Designing a minibinder against the bacterial endoribonuclease YbeY

The target, YbeY, has this sequence: MATILLTEKTPLGLAAGAVDHLLREALRLLGADHEVSVTAVGEAEMAELNRSYRGLEGATDVLSFALNEGEGGGVGDYWLGDIVVCPAVAARHAHEAKRPVAEEVRWVLIHGLLHLLGYDHERDAAAARLMREKEQWLLHQITTA

The starting design is a minibinder with this sequence: SLAARYIRIAEKILRRSDDESSRATLKKLIAALEDIKASNERRGDEDGSKNAVGYQIARRELRALARRNGIPLEDVGLD

Co-folded model of the target and the binder:
């Protein structure tokens, strides 16, 4: 059974239990049973993480810290990694795209989860397409509670 | 400082790790921790409270890397 550890230093804006439901169902559909940490942070803290861990300036909407225990990644590992979300950046992206903020946050969480599982949209066009298709499929399959 | 402590722990694990993936991850983590340390010194944030999530991530990664490489957590101060 998957374990979702949620810490909201700033609100994600989803109903109680929605993050747990989304990520447990996503892991179930992907055939995985891992522990995942999700932490929501403000823009300042995200910008510092982005600089320290990625060498990039500014806040981003999500960072994933996969615990890769060797070649092949965490398949079969108990603990998958950490997802850090900045809801303020996600909300800004949602407004720019004229999408509901809650739907953008759900996408951000799924995007972060797929990164923990070893999907990499930056490697090549085929990898990007596979990740995008998986995101869309998961979000379509998993209804809000 | 907490960053300096975690850097020392990472270096202990690195010295005892043969796995190239673990070693690469440890080197990246040390670089991130050194950036956190420099940032804290610049701001005068000696307890590092503004970087709590960064330290939580580092601690989790260090514990997992120690276990993956067969290093008891007490040997490196992570128990």
């Amino acid at each position: 059974m998957a374990t979702i550890l949620l810490t909201e230093k700033t609100p994600l804006g989803l109903a109680a239990g929605a993050v747990d439901h989304l990520l447990r169902e996503a892991l179930r559909l992907l055939g995985a049973d891992h522990e995942v940490s999700v932490t929501a942070v403000g823009e300042a803290e995200m910008a510092e993480l982005n600089r320290s861990y990625r060498g990039l300036e500014g806040a981003t909407d999500v960072l994933s810290f996969a615990l890769n225990e060797g070649e092949g990644g965490g398949v079969g590992d108990y603990w998958l990694g950490d997802i850090v979300v900045c809801p303020a950046v996600a909300a800004r992206h949602a407004h720019e795209a004229k999408r509901p903020v809650a739907e953008e946050v759900r996408w951000v969480l799924i995007h972060g989860l797929l990164h923990l599982l070893g999907y990499d949209h930056e490697r090549d066009a085929a990898a990007a397409r596979l990740m995008r298709e998986k995101e869309q499929w998961l979000l379509h399959q998993i209804t809000t509670a | 400082s907490l960053a300096a402590r975690y850097i020392r722990i990472a270096e202990k694990i690195l010295r005892r790790s043969d796995d190239e993936s673990s070693r690469a991850t440890l080197k990246k983590l040390i670089a991130a921790l050194e950036d956190i340390k420099a940032s804290n010194e610049r701001r005068g944030d000696e307890d590092g409270s503004k970087n709590a999530v960064g330290y939580q991530i580092a601690r989790r990664e260090l514990r997992a890397l120690a276990r993956r490489n067969g290093i008891p957590l007490e040997d490196v101060g992570l128990d």

All structures and outcomes here are computed rather than measured, with the effect of each change inferred from how favorable the modelled interface looks.

The first round makes two changes to the binder, D35T and V53Q. Asp35, in the second helix, forms a salt bridge with the target's Arg51 and hydrogen bonds to Ser52. Val53, in the third helix, rests against the target's Lys9, Thr39, Val41, Glu45 and Leu49, with a backbone hydrogen bond to Glu45. Predicted binding is reduced, and the starting design is kept. The variant has no reliable placement on the target, so its contacts cannot be read. Threonine cannot form the salt bridge, and glutamine brings a polar amide to a partly hydrophobic patch, so either change could be responsible.

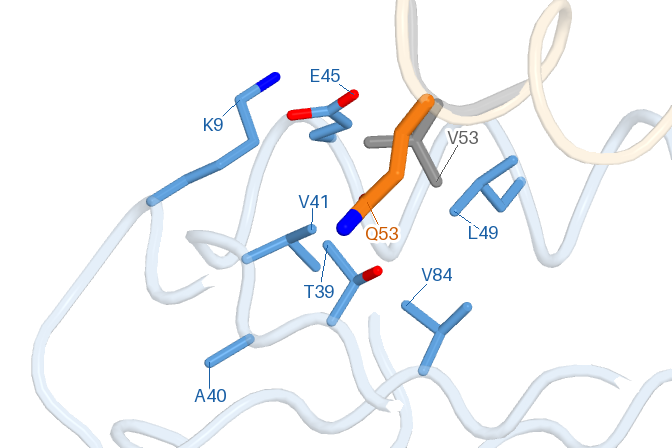
V53Q, overlaid on the earlier design's pose near the target's Thr39, Val41, Glu45 and Leu49, with the old side chain gray, the new one orange and target residues blue. The close-ups each come from a single predicted structure, whose polar contacts are dashed; the text follows the consensus of the predictions, so the two can differ.

Round two pairs I36R with V53A. The binder's Ile36 lies against the target's Ser52, and Val53 occupies the patch around Leu49. This variant is predicted to bind more weakly, and the starting design stays. Again the model cannot place the binder with confidence. Alanine would fill less of the patch, and arginine would put a long, charged chain near the target's Arg51, but the two effects cannot be separated.

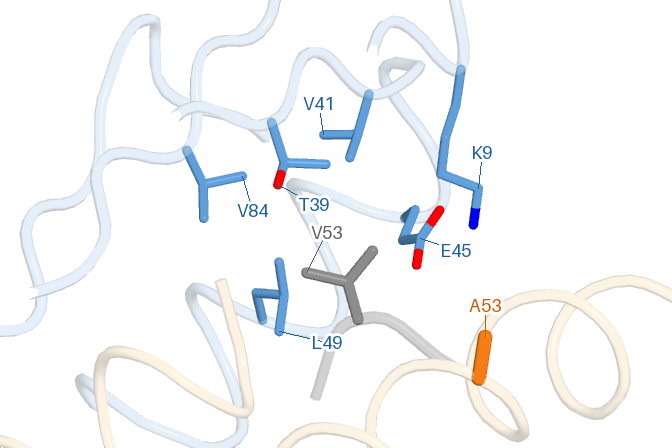
V53A, overlaid on the earlier design's pose among the target's Thr39, Val41, Glu45, Leu49 and Val84.

Round three combines I36V, which shortens the side chain that meets the target's Ser52, with A52I, where the binder's alanine only grazes the target's Lys9 and Glu45. The pair ranks lower and is dropped. With no dependable pose, we can only suggest that valine gives up useful contact or that isoleucine needs more room than alanine leaves.

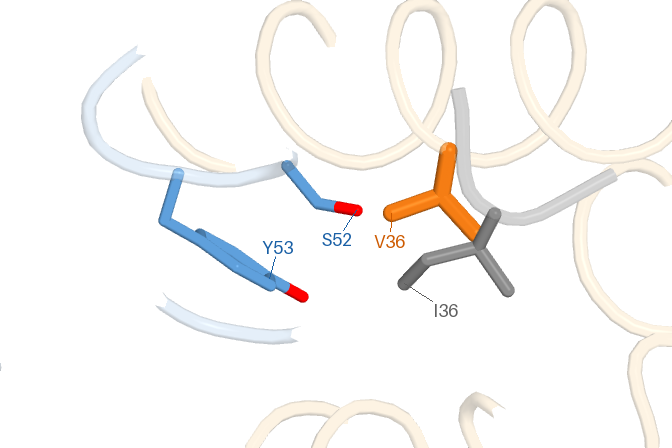
I36V beside the target's Ser52 and Tyr53.

Round four makes the single change T25R. Thr25, in the binder's second helix, has no lasting contact with the target. Predicted binding is greatly improved, and this becomes the best design so far. Arg25 hydrogen bonds to the backbone of the target's Ala66 and lies against Glu69, while the binder's Arg60 now nestles against Asp82, already its salt bridge partner. Reach is the likely explanation: arginine spans a gap that threonine cannot, and delivers hydrogen bond donors and positive charge to an acidic part of the target.

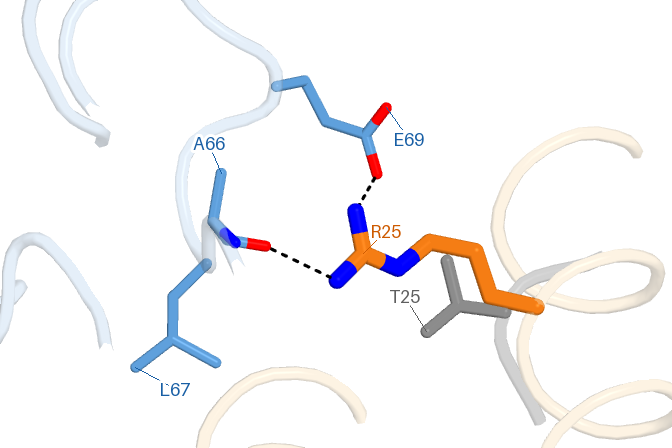
T25R with the target's Ala66, Leu67 and Glu69.

Round five tries L29Y, one helical turn along. The binder's Leu29 sits against the ring of the target's Tyr53. The change is predicted to diminish binding sharply, so leucine stays. No trustworthy pose emerges. A plausible reading is that leucine fits this space closely, whereas a longer, rigid aromatic side chain cannot settle beside the target's ring.

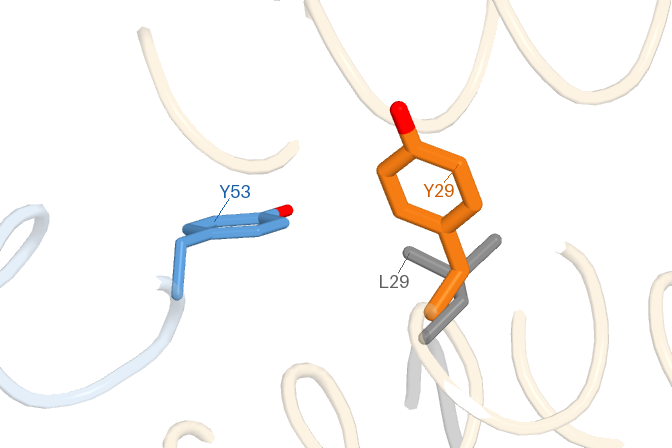
L29Y next to the target's Tyr53.

Round six brings S21N and R25Q together. The binder's Ser21 makes no regular contact, while Arg25 reaches the target's Ala66 backbone and Glu69. The variant ranks lower than the best design so far and is set aside. Neither Asn21 nor Gln25 holds a contact with the target. Losing the arginine is the likelier cause, since glutamine, like the original threonine, is shorter and uncharged, although S21N is not tested alone.

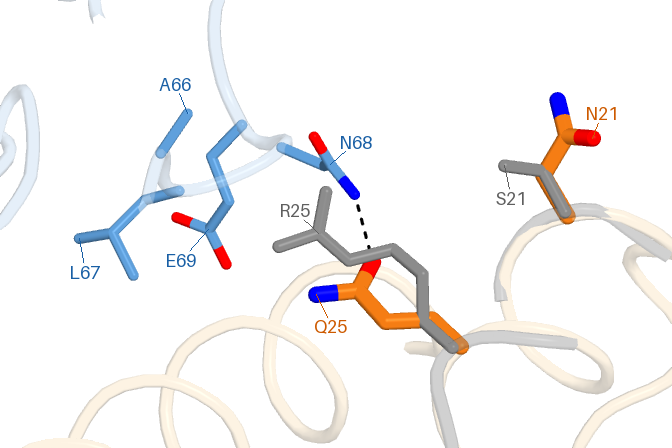
R25Q and S21N, with the target's Ala66, Leu67, Asn68 and Glu69.

In round seven the changes are A32L and I36H. In the best design so far, the binder's Ala32 lies against the target's Ser52 and Tyr53, and Ile36 brushes the same residues. Predicted binding is greatly reduced, and neither change is kept. The model finds no convincing arrangement of the complex. An alanine in direct contact often marks a tight approach, so leucine may push the helices apart, but the polar histidine ring could equally be at fault.

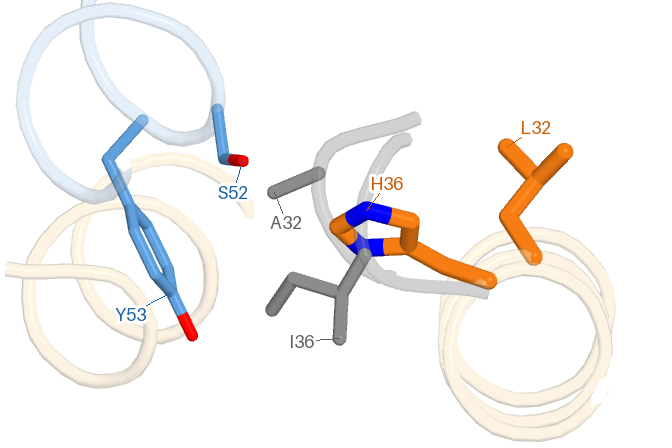
A32L and I36H, overlaid on the earlier design's pose by the target's Ser52 and Tyr53.

Round eight introduces S39A and K50L. The binder's Ser39 has only glancing contact with the target's Arg51, as does Lys50, in the loop before the third helix, with Glu45. This design is predicted to bind more tightly, and both changes join Arg25 in the best design so far. Ala39 just skims Glu48 and Arg51, while Leu50 settles against the target's Ala44, Glu45 and Glu48. Even glutamates offer nonpolar surface along their carbon stems, which leucine can cover. That makes K50L an attractive explanation, but alanine also favors helix formation, and the credit belongs to the pair.

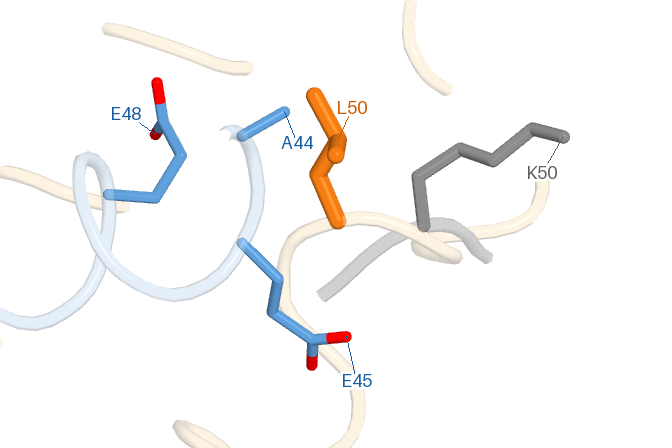
K50L by the target's Ala44, Glu45 and Glu48, with the old binder overlaid on the new pose.

Round nine tests L50A with V53F. The binder's Leu50 covers the patch just described, and Val53 now contacts the target's Glu45, Leu49 and Val84. The result ranks far lower, so both original residues remain. The pose is too uncertain to give contacts. Alanine probably gives up the packing of Leu50, and phenylalanine may overfill the valine's site. Smaller, larger and more polar replacements for Val53 have now all ranked lower, though always alongside another change.

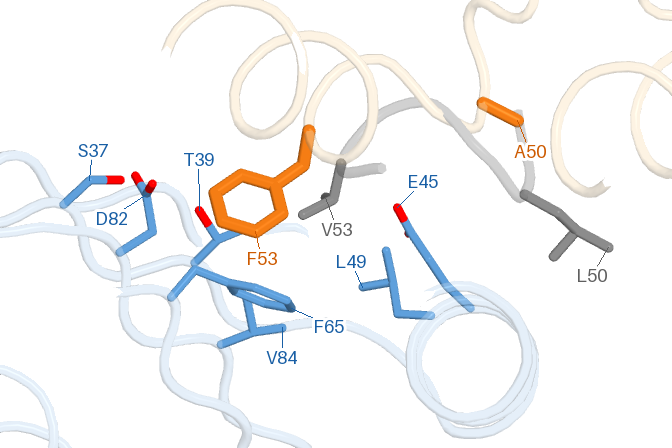
V53F and L50A, with target residues including Thr39, Glu45, Leu49, Phe65 and Val84.

Round ten makes A64H in the binder's third helix, where alanine lightly touches the target's Leu67. Predicted binding is essentially unchanged, and alanine is retained. His64 leans on Leu67 and hydrogen bonds to its backbone and to the target's Asp77. Meanwhile, the binder's Arg25 moves its hydrogen bond from the backbone of Ala66 to that of Leu67, and Glu61 loses its contact with Leu67. Gains and losses may cancel, and exposed hydrogen bonds often add little because they replace bonds to water.

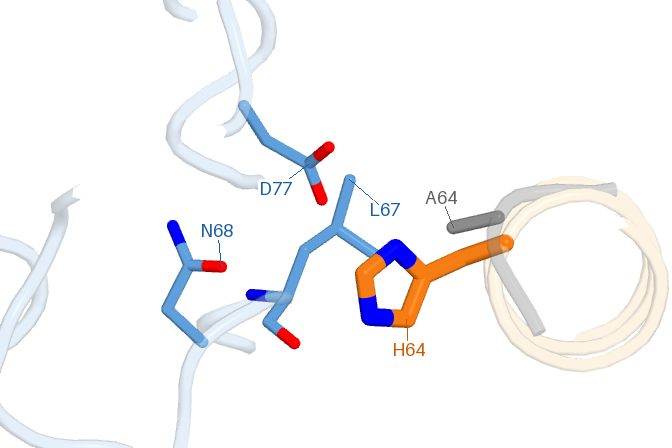
A64H with the target's Leu67, Asn68 and Asp77.

Round eleven makes R63V, at a position in the binder's third helix with no sustained target contact. The variant ranks about level with the best design so far, which stands. Val63 does not engage the target either, which probably explains why such a different side chain matters so little.

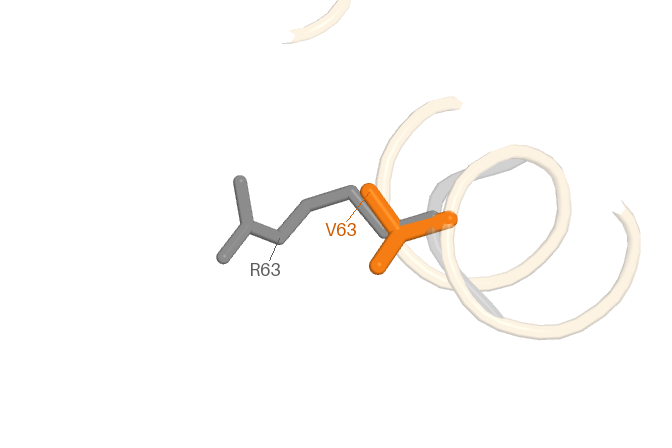
R63V, with no target residue close enough to be drawn.

Round twelve tries A39V. The binder's Ala39 sits at the fringe of the target's Glu48 and Arg51. The valine variant is predicted to bind much more weakly and is not carried forward. Val39 only grazes Arg51, and the binder's Val53 loses contact with the target's Val84. The binder's Arg43 also moves away from the like charge of Arg51, which by itself should help, so the contacts do not readily explain so large a drop. Perhaps a branched side chain shifts the helix where the smaller serine and alanine do not.

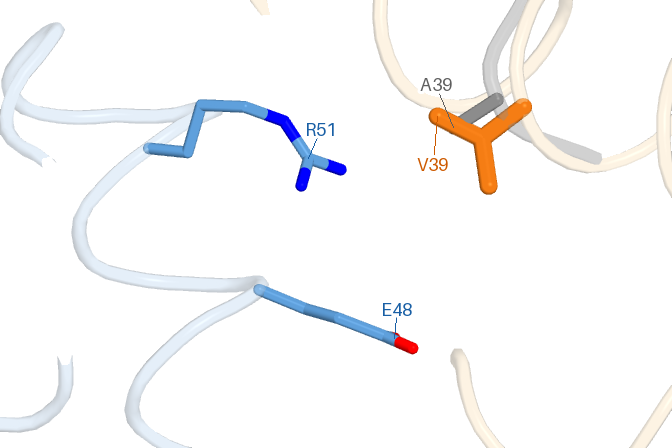
A39V near the target's Glu48 and Arg51.

Round thirteen makes I36Y alone, replacing the binder's isoleucine that rests on the target's Ser52. Predicted binding falls steeply, and Ile36 stays. Yet Tyr36 touches more of the target, spreading over Glu48, Ser52 and Tyr53. The binder's Ala32 gains contact with Ser52, and Arg43 again draws away from Arg51. These contacts do not account for the loss, though the large ring may disturb how the helix sits. Together with the earlier variants containing arginine, valine or histidine here, this suggests a preference for isoleucine's particular size and shape.

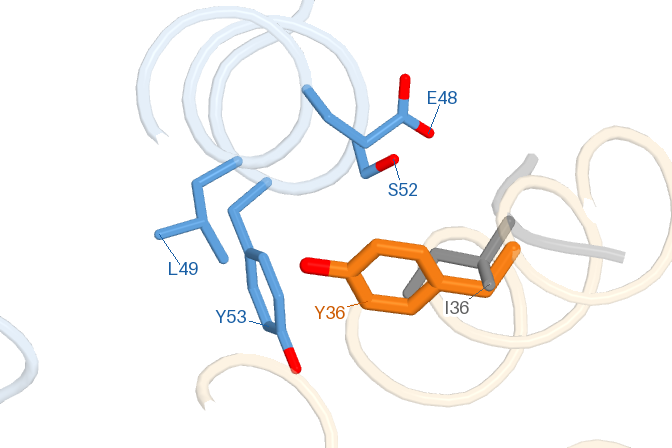
I36Y with the target's Glu48, Leu49, Ser52 and Tyr53.

Round fourteen makes L29V, shortening the binder side chain that meets the target's Tyr53. This is predicted to diminish binding greatly, and leucine is kept. Val29 no longer holds contact with the target, and Ile36 comes off Ser52 while Ala32 moves onto it. Since tyrosine at position 29 also ranks far lower, the site seems to need a hydrophobic side chain long enough to reach the ring without crowding it.

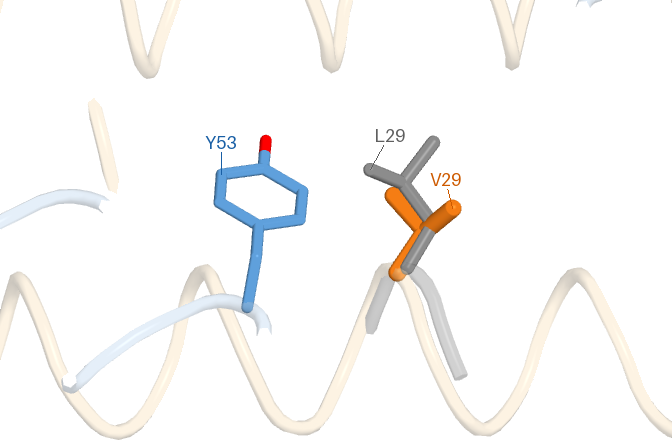
L29V next to the target's Tyr53.

Round fifteen reverses a charge with E61R. The binder's Glu61 lies against the target's Leu67. Predicted binding stays about the same, and the change is not adopted. Arg61 contacts the target's Phe65 and forms a salt bridge with Glu69, and the binder's Ala64 closes on Leu67. However, the hydrogen bonds from the binder's Arg25 to Ala66 and from Asp35 to Ser52 are lost. The likely effect is an exchange of interactions with little net gain.

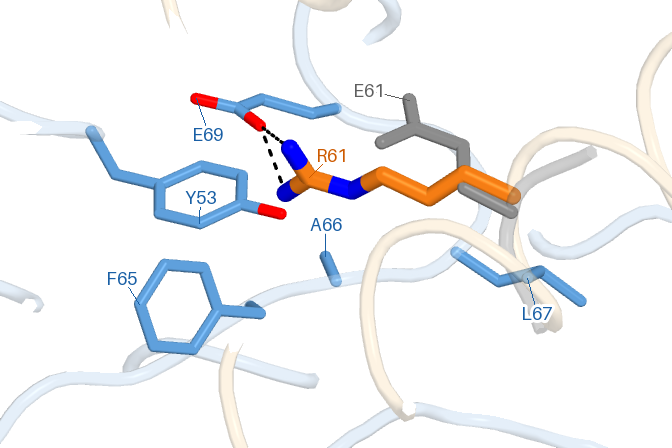
E61R with the target's Tyr53, Phe65, Ala66, Leu67 and Glu69.

Round sixteen makes D79N at the binder's C terminus, where the aspartate has no persistent target contact. The ranking hardly moves, and Asp79 is retained. Asn79 also stays clear of the target, so this charge seems to matter little to the interface.

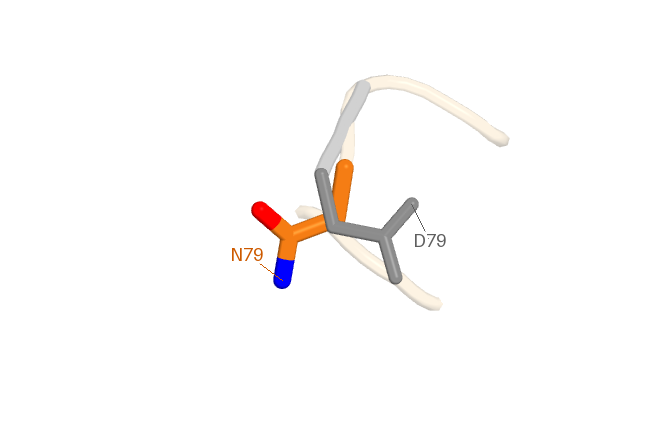
D79N, with no target residue near enough to be shown.

The best design overall is the one from round eight, carrying T25R, S39A and K50L. It ranks far higher than the starting design, and its interface is predicted with confidence. Its sequence is: SLAARYIRIAEKILRRSDDESSRARLKKLIAALEDIKAANERRGDEDGSLNAVGYQIARRELRALARRNGIPLEDVGLD

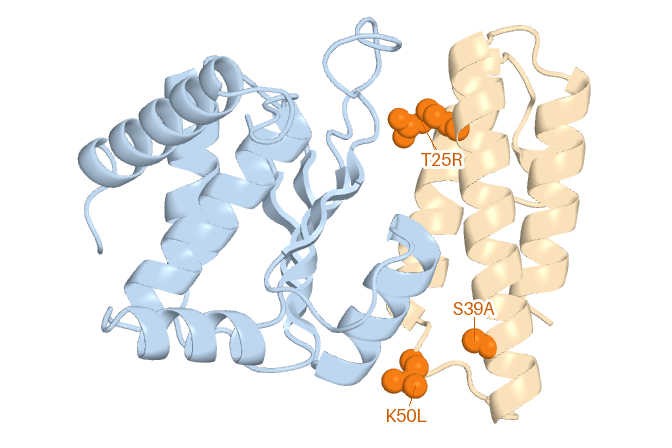
The whole final complex, with the target pale blue, the binder pale orange and the side chains that differ from the start as orange spheres.

For this target, the predictions favor a closely fitted hydrophobic face around its Ser52 and Tyr53. On the binder, that means leucine at 29 and isoleucine at 36, where single changes have large predicted costs, and probably alanine at 32. They favor a long, positive side chain at 25 to reach the target's Ala66 backbone near Glu69, and a small one at 39. Leucine at 50 and valine at 53 appear to suit the surface around the target's Glu45, though that evidence comes only from paired changes.

The favored design also keeps salt bridges from the binder's Asp35, Arg43 and Arg60 to the target's Arg51, Glu48 and Asp82. The binder's Gly54 makes a backbone hydrogen bond with the target's Tyr53, and Ile57 rests on Tyr53, Phe65 and Asp82. None of these is tested alone.

The predictions argue against tyrosine at binder positions 29 and 36, valine at 29 and 39, and giving up Arg25. New polar contacts from 61 or 64 bring no predicted gain as other contacts slip away, and the changes tried at 63 and 79, away from the target, make little difference.